A binder for this site on the ribosome-recycling factor of Arachnia faces a mixed chemical problem: it must cover aromatic rings on strands and loops while accommodating the polar groups around them. The structures and outcomes described here are all computed predictions, with no affinity measurements behind them.

Target sequence: MIADVEKETQSRMQQAVDHAREDLSTIRTGRAHPAMFNRLNADYYGAPTPLQQLATFNSPDPRTMLITPFDRSAIAAIEKVIREADLGVNPSNDGNSIRVVMPQLTEERRKEYIKLARAKAEDARIAVRNIRRHSIDALKKLEKKSEISEDELVRAEKAMDVTTRKYVEAIDELLKNKEAELSEV

Starting 65-residue minibinder: SSPEEERRAWLREHMRLRVNFYQVLLQRLRDEIDSGNPDGDEIRRIIRAMDRNLEAILELWRQYQ

Backbone model:
């Protein structure tokens, strides 16, 4: 039936978009985000204490995290934990706050990552178009078996084009967001 | 869920973190007061940390509204 084909098509196209989202997420952007520190604990009066509990986290610009401990006596312990956390950063501290600057991507590395992101998005668009082609073939088989009319086939094909465009646009938006992230840093 | 619901959930989670740390600071203050030789600089630092913690709660609440 047409509804079954449409439901399967949307499910498969959504899976392609989800895969593209995950695939793009493997490309590091160099942006600072508090979640980078979620698993880190510093010693506070003998107890391992989550950094997000010990301090406030603010991002004054896309590559910088400013970490301000509530108790200034904790600043050295927090700095040490960040320095040793294998995050590729060298924190600095001014006695009140810890500043973490994410390393800037070289221009060559940034171009390389943009090119990679574009390739991953194109692979996803190709996957969506292949799902469309498979779904159109399934609809044509139903019409050949006289399970749907020629008019129903034409309407279902038009609906399929609308659905395909929806998911291609979703992939385009994922890429646009990733390119913006890579360009800001 | 919507971006606004996610923002409000984030704010509630962080207010909870601040309240939890306030309890840690309060216990640290009690321990220092009850020690055999309380250190005035330590007491002041803990109290200042509690003040900053409460200010952070108020700022999160302002954003929540």
């Amino acid at each position: 039936m047409i509804a079954d084909v449409e439901k399967e098509t949307q499910s498969r196209m959504q899976q392609a978009v989800d895969h593209a989202r995950e695939d793009l997420s493997t490309i590091r952007t160099g942006r600072a985000h508090p979640a980078m520190f979620n698993r880190l604990n510093a010693d506070y009066y003998g107890a391992p204490t989550p950094l997000q509990q010990l301090a406030t986290f603010n991002s004054p610009d896309p590559r910088t995290m400013l970490i301000t401990p509530f108790d200034r006596s904790a600043i050295a312990a927090i700095e040490k934990v960040i320095r040793e956390a294998d995050l590729g950063v060298n924190p600095s501290n001014d006695g009140n706050s810890i500043r973490v600057v994410m390393p800037q991507l070289t221009e060559e590395r940034r171009k390389e990552y943009i090119k990679l992101a574009r390739a991953k998005a194109e692979d996803a668009r190709i996957a969506v178009r292949n799902i469309r082609r498979h779904s159109i073939d399934a609809l044509k088989k139903l019409e050949k078996k006289s399970e749907i009319s020629e008019d129903e086939l034409v309407r279902a094909e038009k609906a399929m084009d609308v659905t395909t465009r929806k998911y291609v646009e979703a992939i385009d938006e994922l890429l646009k967001n990733k390119e913006a992230e890579l360009s800001e840093v | 869920s919507s971006p606004e619901e996610e923002r409000r959930a984030w704010l509630r989670e962080h207010m909870r973190l601040r309240v939890n740390f306030y309890q840690v600071l309060l216990q640290r203050l009690r321990d220092e007061i009850d020690s055999g030789n309380p250190d005035g600089d330590e007491i002041r630092r803990i109290i200042r940390a509690m003040d900053r913690n409460l200010e952070a709660i108020l700022e999160l609440w302002r954003q929540y509204q």

Two binder helices face the site. The first reaches target Tyr44, Tyr45, Phe70 and the stretch from Gln52 to Ala55, while the second meets target Tyr45, Phe70, Asp71 and Ser73. Every edit changes a binder residue, and each step is compared with the working design, the best so far.

## Step 1: Positions 14 and 35

His14→Gln/Ser35→Arg changes a first-helix histidine that grazes target Gln52 and a loop serine with no lasting target contact. The pair is expected to enhance affinity and enters the working design.

Gln14 grazes target Thr56, and Arg35 finds no steady partner. The binder shifts, bringing its Leu17 against target Phe70 and its Phe21 against target Asp71, while Glu42 loses a hydrogen bond to target Tyr45. The benefit may come from this repositioning.

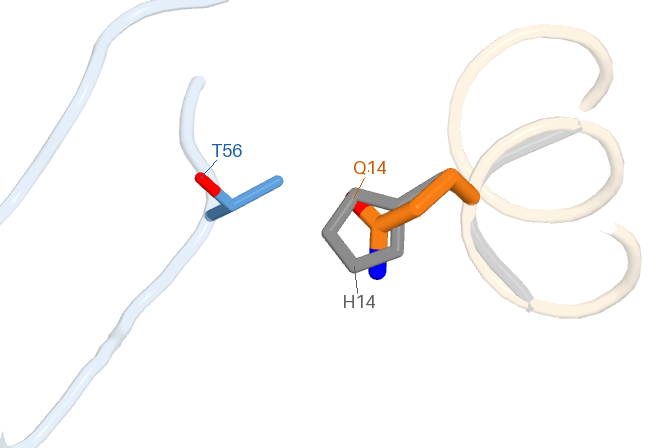
His14→Gln near target Thr56, with the old binder laid onto the new pose, the old side chain gray, the new one orange and the target blue. Here and below, any dashes link polar atoms that lie close in one sampled model; the text follows the consensus of the predictions, so the two can differ.

## Step 2: Positions 21 and 45

Phe21→Gln/Arg45→Leu replaces a first-helix ring lying among target Tyr44, Leu54, Phe70 and Asp71, and a second-helix arginine touching target Tyr45. The predicted effect is strongly negative.

No reliable binding arrangement emerges. Polar glutamine probably substitutes poorly for a ring in these largely nonpolar surroundings, though Leu45 may contribute.

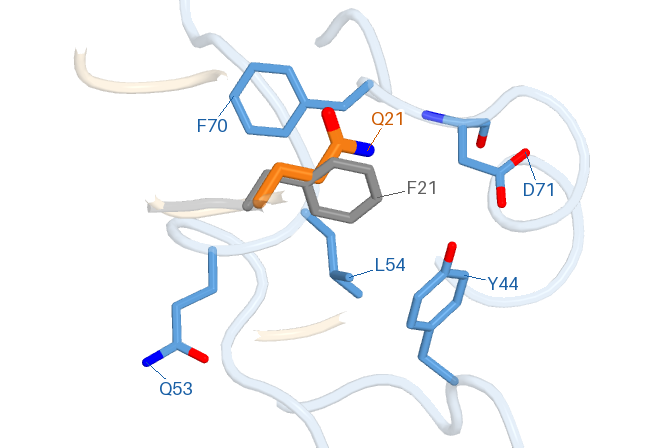
Phe21→Gln laid onto the earlier pose, among target Tyr44, Leu54, Phe70 and Asp71.

## Step 3: Positions 42, 49 and 55

Glu42→Lys/Ala49→Val/Glu55→Asp alters the second helix. Glu42 rests on target Tyr45, Ala49 brushes target Tyr44 and Asp71, and Glu55 has no steady partner. The predicted effect is positive, and all three edits are carried forward.

Lys42 stays on target Tyr45, Val49 settles against target Asp71, and Asp55 remains free. Binder Arg18 loses a hydrogen bond to the target Phe70 backbone, and binder Arg52 a salt bridge to target Asp71. Closer packing or the charge reversal may compensate, but their effects cannot be separated.

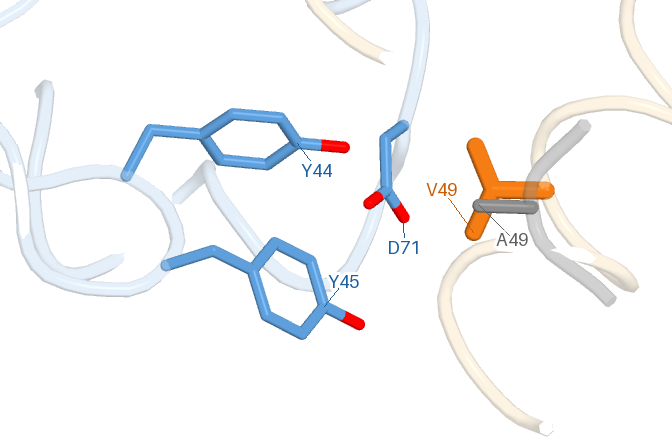
Ala49→Val beside target Tyr44, Tyr45 and Asp71.

## Step 4: Positions 14, 19 and 49

In Gln14→His/Val19→Ile/Val49→Ala, the outgoing Gln14 grazes target Thr56, Val19 makes no lasting contact, and Val49 meets target Asp71. Predicted affinity is essentially unchanged, so the working design stays.

His14 also grazes target Thr56. Ala49 makes only light contact, but the hydrogen bond and salt bridge lost in step 3 return, suggesting a roughly even trade.

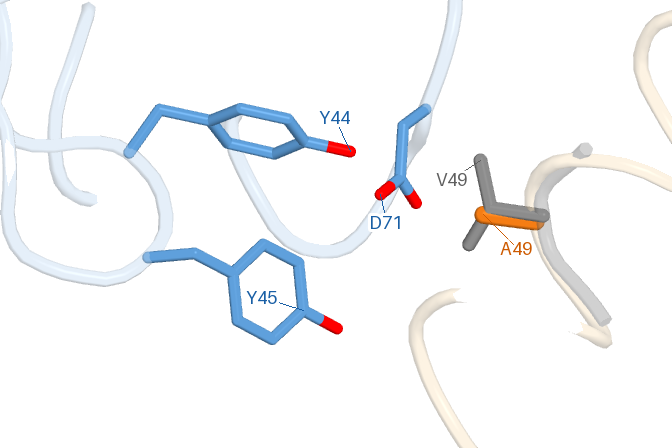
Val49→Ala beside target Tyr44, Tyr45 and Asp71.

## Step 5: Positions 17 and 28

Leu17→Thr/Arg28→Trp alters the first helix, where Leu17 touches target Phe70. Arg28 now lies along target Tyr44, Tyr45 and Ala47, hydrogen bonding to the target's Tyr44 backbone and Thr49. The edits are expected to reduce affinity greatly.

The variant cannot be placed reliably. Tryptophan probably cannot reproduce arginine's flexible reach and multiple hydrogen-bond donors, and threonine offers less nonpolar surface than leucine.

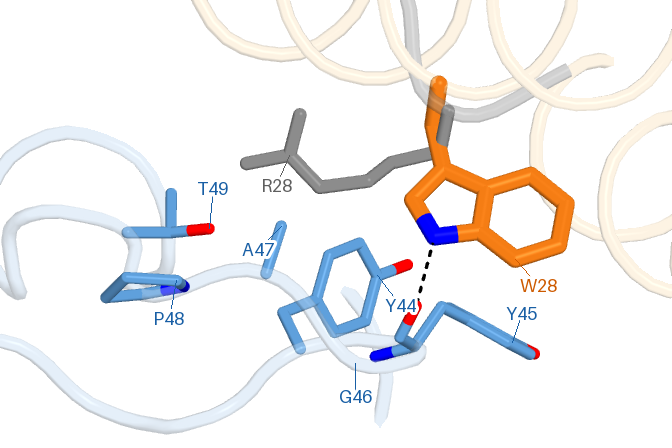
Arg28→Trp with target Tyr44 through Thr49.

## Step 6: Positions 21, 24 and 28

Phe21→Tyr/Val24→Ser/Arg28→Leu changes the ring between target Tyr44 and Phe70, a valine against target Tyr44 and Gln53, and the arginine bonded to target Tyr44 and Thr49. Predicted affinity falls sharply.

There is no dependable pose to inspect. Plausibly, the new hydroxyls are costly to bury, while leucine cannot supply arginine's hydrogen bonds.

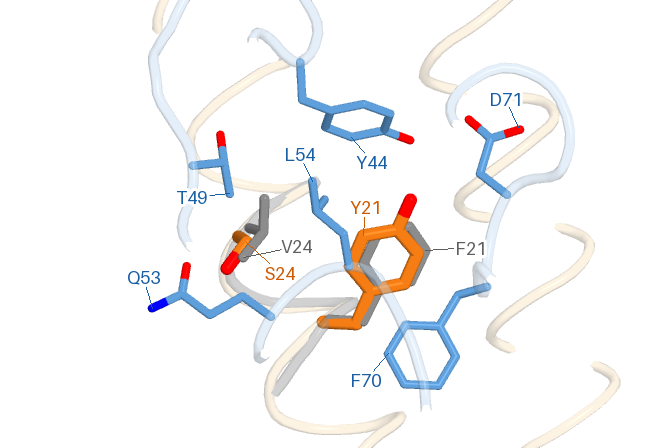
Phe21→Tyr/Val24→Ser laid onto the earlier pose, near target Tyr44, Gln53, Leu54 and Phe70.

## Step 7: Positions 18 and 45

Arg18→Ile/Arg45→Val replaces one arginine resting on target Phe70 and another skimming target Tyr45. The predicted effect is large and negative.

Ile18 and Val45 keep those same contacts, which therefore do not explain the result. Losing two positive charges may matter, as may adding β-branched side chains, which generally favor helices less.

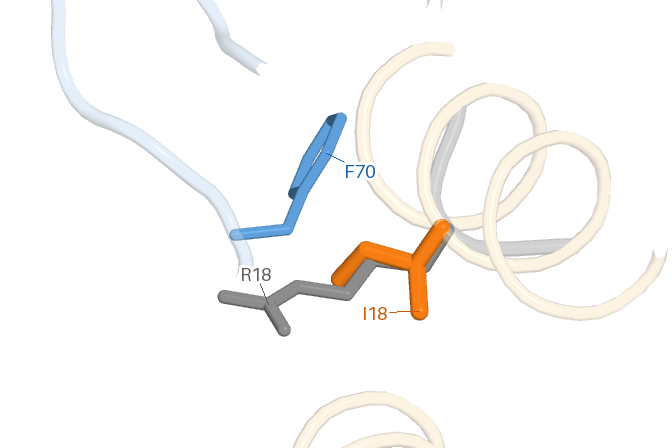
Arg18→Ile beside target Phe70.

## Step 8: Positions 17, 21 and 46

Leu17→Tyr/Phe21→Ala/Ile46→Leu involves the leucine on target Phe70, the ring spanning target Tyr44 and Phe70, and a second-helix isoleucine on target Tyr45. Together they are expected to reduce affinity substantially.

Tyr17 hydrogen bonds to the backbone of target Leu54 and Ala55, and Leu46 still meets target Tyr45. Ala21, however, retains only target Phe70. The new contacts apparently cannot make up for the missing ring.

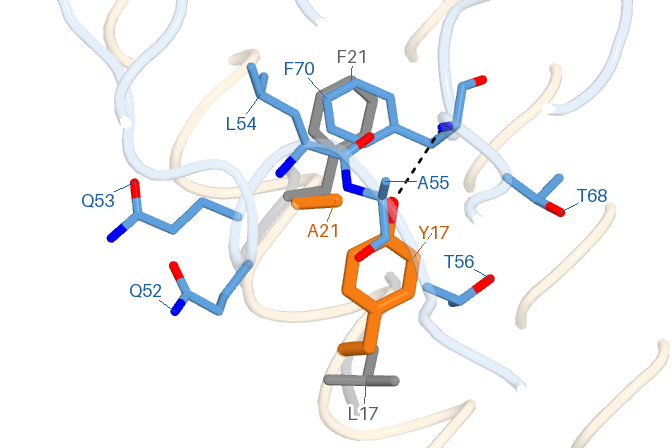
Leu17→Tyr/Phe21→Ala near target Leu54, Ala55, Thr56 and Phe70.

## Step 9: Positions 17, 42 and 49

Leu17→Met/Lys42→Arg/Val49→Ala changes residues touching target Phe70, Tyr45 and Asp71, respectively. The predicted effect is about neutral, and the edits are not kept.

Met17 reaches target Thr56 as well as Phe70, and Arg42 adds a hydrogen bond to the target Tyr45 backbone. Ala49 accompanies the same trade seen in step 4. Preserving nonpolar character at 17 and charge at 42 may explain the tolerance.

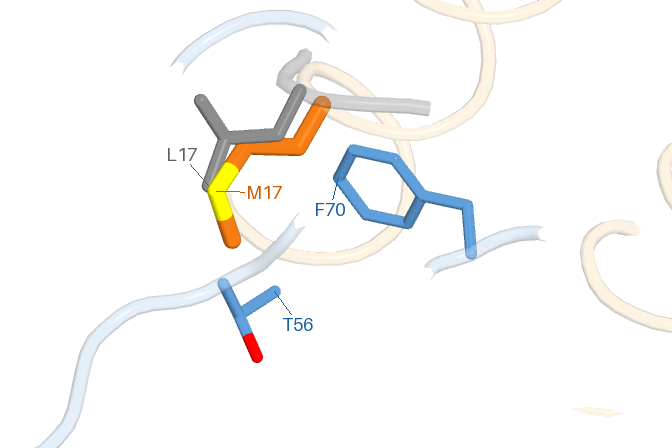
Leu17→Met beside target Thr56 and Phe70.

## Step 10: Positions 21, 28 and 42

Phe21→Tyr/Arg28→Gln/Lys42→Trp alters the ring between target Tyr44 and Phe70, the arginine bonded to target Tyr44 and Thr49, and the lysine on target Tyr45. A large reduction in affinity is expected.

The binder moves to another surface, with its Tyr21 hydrogen bonding to target Thr26 and the target Asp23 backbone. The move suggests that the edited face no longer complements the original site.

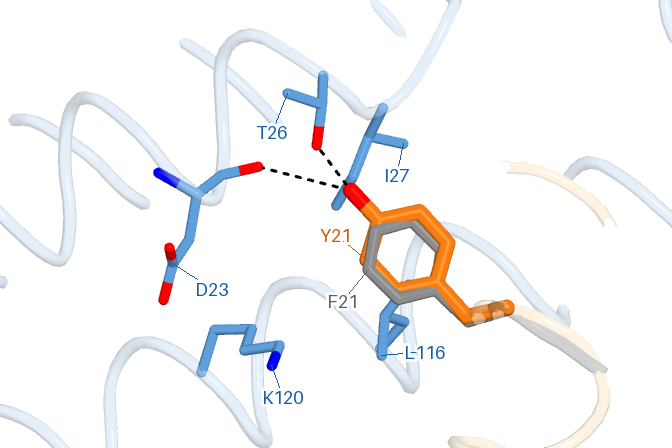
Phe21→Tyr near target Asp23, Thr26, Ile27, Leu116 and Lys120, with the old binder laid onto the new pose.

## Step 11: Positions 14, 42 and 51

Before Gln14→His/Lys42→Arg/Asp51→Arg, Gln14 brushes target Thr56, Lys42 rests on target Tyr45, and Asp51 has no steady partner. Predicted affinity hardly moves, leaving the working design in place.

Arg42 again bonds to the target Tyr45 backbone, while His14 and Arg51 add no contacts. The extra bond may merely replace one with water.

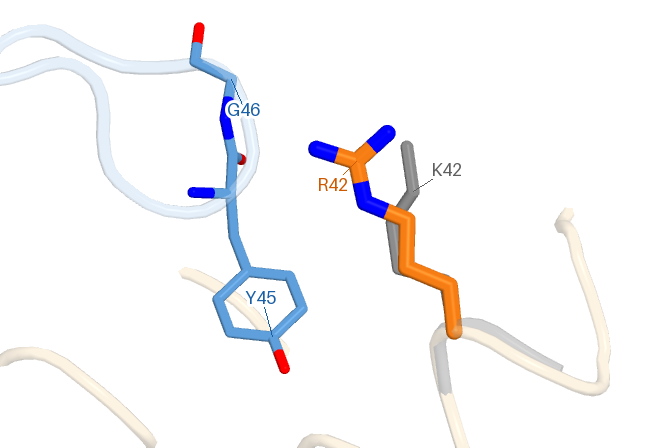
Lys42→Arg beside target Tyr45 and Gly46.

## Step 12: Positions 18 and 28

Arg18→Ile/Arg28→Phe replaces the arginine on target Phe70 and the one bonded to target Tyr44 and Thr49. The predicted effect is strongly negative.

Ile18 still touches target Phe70, and Phe28 covers target Tyr44, Tyr45 and Ala47 without hydrogen bonds. Binder Val24 loses target Tyr44. Packing alone may be insufficient at 28, although Ile18 also appears in step 7 and could share responsibility.

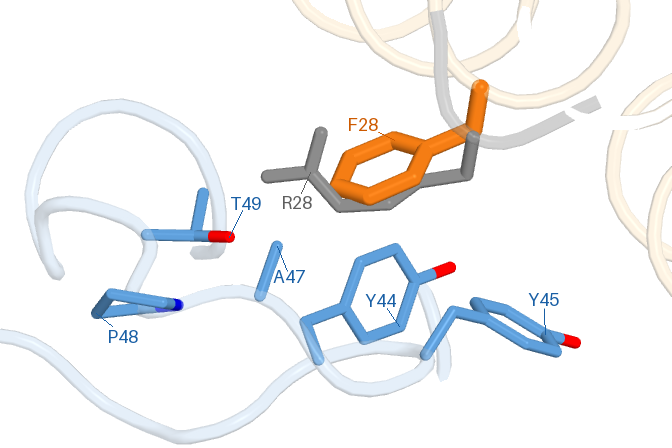
Arg28→Phe near target Tyr44, Tyr45, Ala47 and Thr49.

## Step 13: Positions 24, 46 and 49

Val24→Leu/Ile46→Trp/Val49→Arg enlarges three side chains. Val24 touches target Tyr44 and Gln53, Ile46 target Tyr45, and Val49 target Asp71. The combination is expected to reduce affinity.

Leu24 keeps its partners, Trp46 reaches both target tyrosines, and Arg49 turns to target Tyr45. Binder Arg28 and Lys42 lose packing, suggesting that the added bulk displaces useful neighbors.

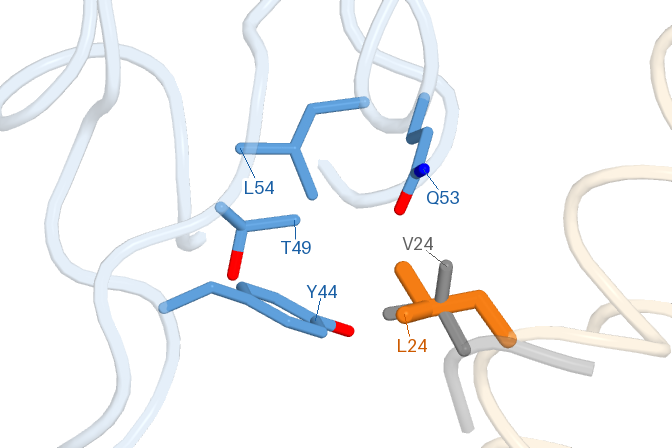
Val24→Leu among target Tyr44, Thr49, Gln53 and Leu54.

## Step 14: Positions 17 and 46

Leu17→Val/Ile46→Phe exchanges nonpolar residues lying on target Phe70 and Tyr45, respectively. Expected affinity drops steeply.

Both replacements keep those partners, yet binder Arg28 loses its hydrogen bonds and Lys42 leaves target Tyr45. A change of shape seems able to disturb contacts elsewhere even when hydrophobicity is preserved.

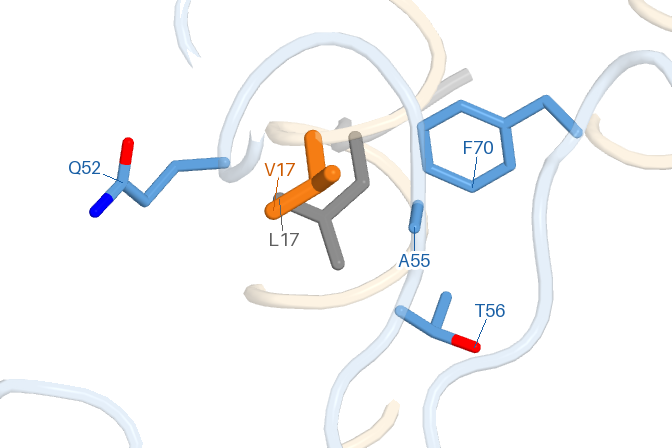
Leu17→Val near target Gln52, Ala55, Thr56 and Phe70.

## Step 15: Positions 24, 46 and 49

Val24→Ser/Ile46→Leu/Val49→Ala revisits the residues covering target Tyr44, Gln53, Tyr45 and Asp71. These edits are expected to reduce affinity greatly.

No trustworthy pose results. Because Ala49 is tolerated in steps 4 and 9, the likelier causes are polar serine at 24, altered branching at 46, or both.

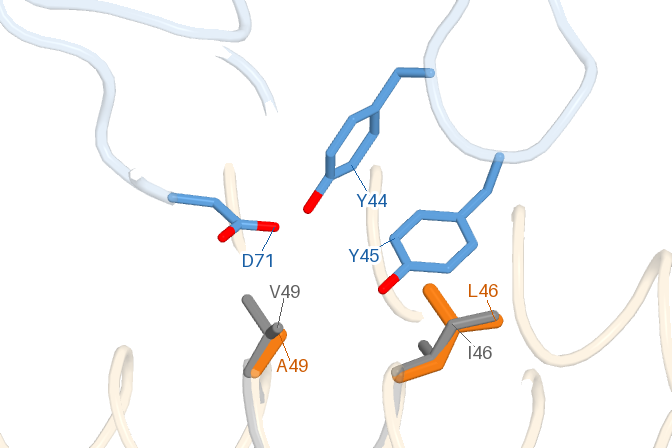
Ile46→Leu/Val49→Ala laid onto the earlier pose, beside target Tyr44, Tyr45 and Asp71.

## Step 16: Positions 42 and 46

Lys42→Phe/Ile46→Phe puts rings in place of two side chains resting on target Tyr45. A strongly negative effect is predicted.

Both rings touch that tyrosine, and Phe46 also reaches target Tyr44, so the contacts offer no explanation. Lost charge or awkward ring geometry may be responsible.

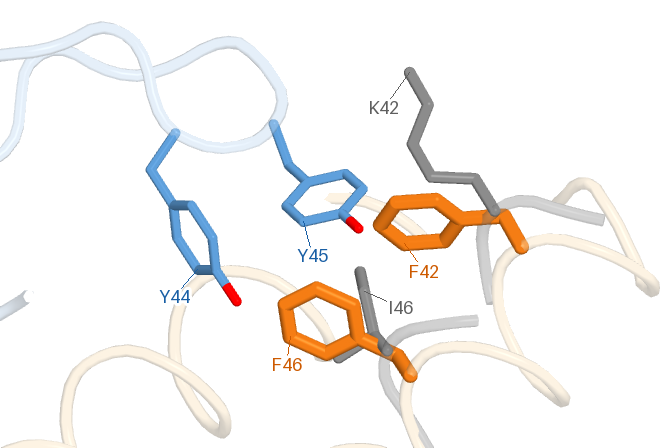
Lys42→Phe/Ile46→Phe beside target Tyr44 and Tyr45.

## Step 17: Positions 7 and 42

Arg7→Tyr/Lys42→Met replaces a first-helix arginine lacking steady target contact and the lysine on target Tyr45. Predicted affinity is much lower.

Neither new residue holds a target contact. The binder shifts, its Arg18 gaining backbone hydrogen bonds to target Gln52 and Gln53 as its Arg28 loses the one to target Tyr44. A basic residue at 42 may help seat the binder, though Tyr7 cannot be excluded as a cause.

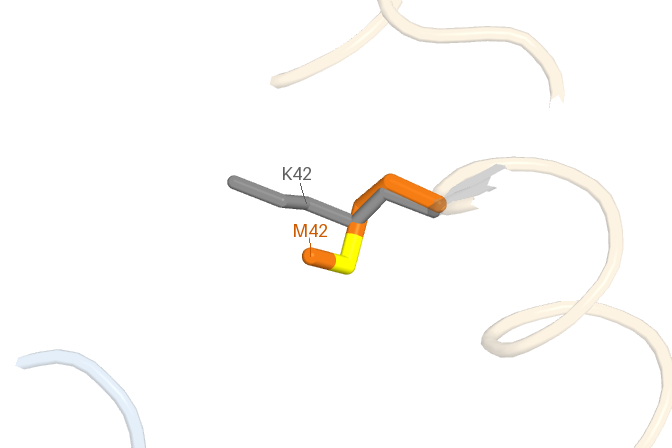
Lys42→Met, with the old binder laid onto the new pose and no target residue near enough to draw.

## Step 18: Positions 17, 21 and 28

Leu17→Asn/Phe21→Leu/Arg28→Leu changes the leucine on target Phe70, the ring among target Tyr44, Leu54, Phe70 and Asp71, and the arginine bonded to target Tyr44 and Thr49. The predicted effect is heavily negative.

Asn17 moves to target Gln52, Leu21 gains target Gln53 but loses Leu54 and Asp71, and Leu28 retains only target Tyr45. New backbone bonds from binder Arg18 apparently cannot offset these losses.

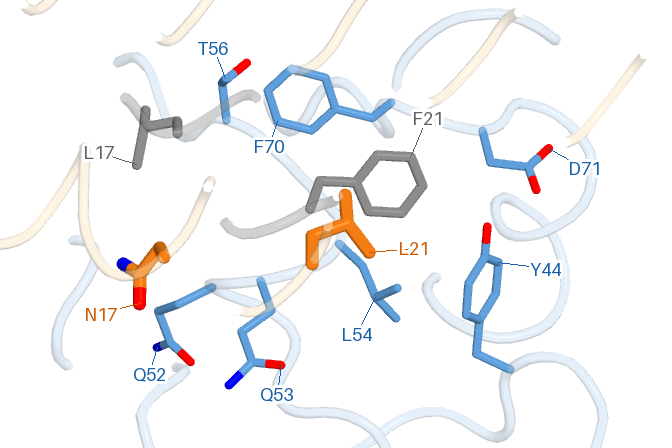
Leu17→Asn/Phe21→Leu near target Tyr44, Gln52, Gln53, Leu54 and Phe70.

## What the target asks of a binder

The best design overall comes from step 3 and carries His14→Gln/Ser35→Arg/Glu42→Lys/Ala49→Val/Glu55→Asp. Its interface is confidently modelled, and its predicted affinity is far better than that of the start.

Final sequence: SSPEEERRAWLREQMRLRVNFYQVLLQRLRDEIDRGNPDGDKIRRIIRVMDRNLDAILELWRQYQ

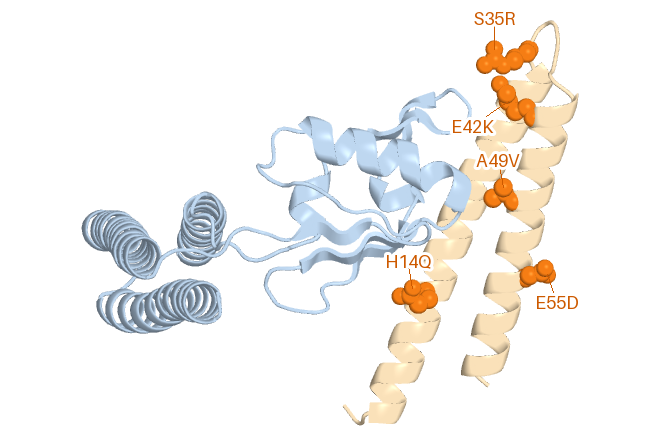
The final complex, with the target pale blue, the binder pale orange and side chains that differ from the start as orange spheres.

The predictions favor a first helix with phenylalanine at 21, spanning target Tyr44, Leu54, Phe70 and Asp71, and arginine at 28, combining packing with hydrogen bonds to the target's Tyr44 backbone and Thr49. Around these, they favor leucine or methionine at 17 and arginine at 18 against target Phe70, with valine at 24 against target Tyr44 and Gln53. Binder Leu25, never edited, also covers target Tyr44.

On the second helix, they favor lysine or arginine at 42 and isoleucine at 46 against target Tyr45, plus a small residue, valine or alanine, at 49 near target Asp71.

They disfavor variants that shrink or add polarity to position 21, put serine at 24, place aromatic rings at 46, or neutralize 18, 28 or 42. Since every step combines edits, these preferences are inferences from recurring patterns. Throughout, an added contact is by itself a poor guide to predicted affinity.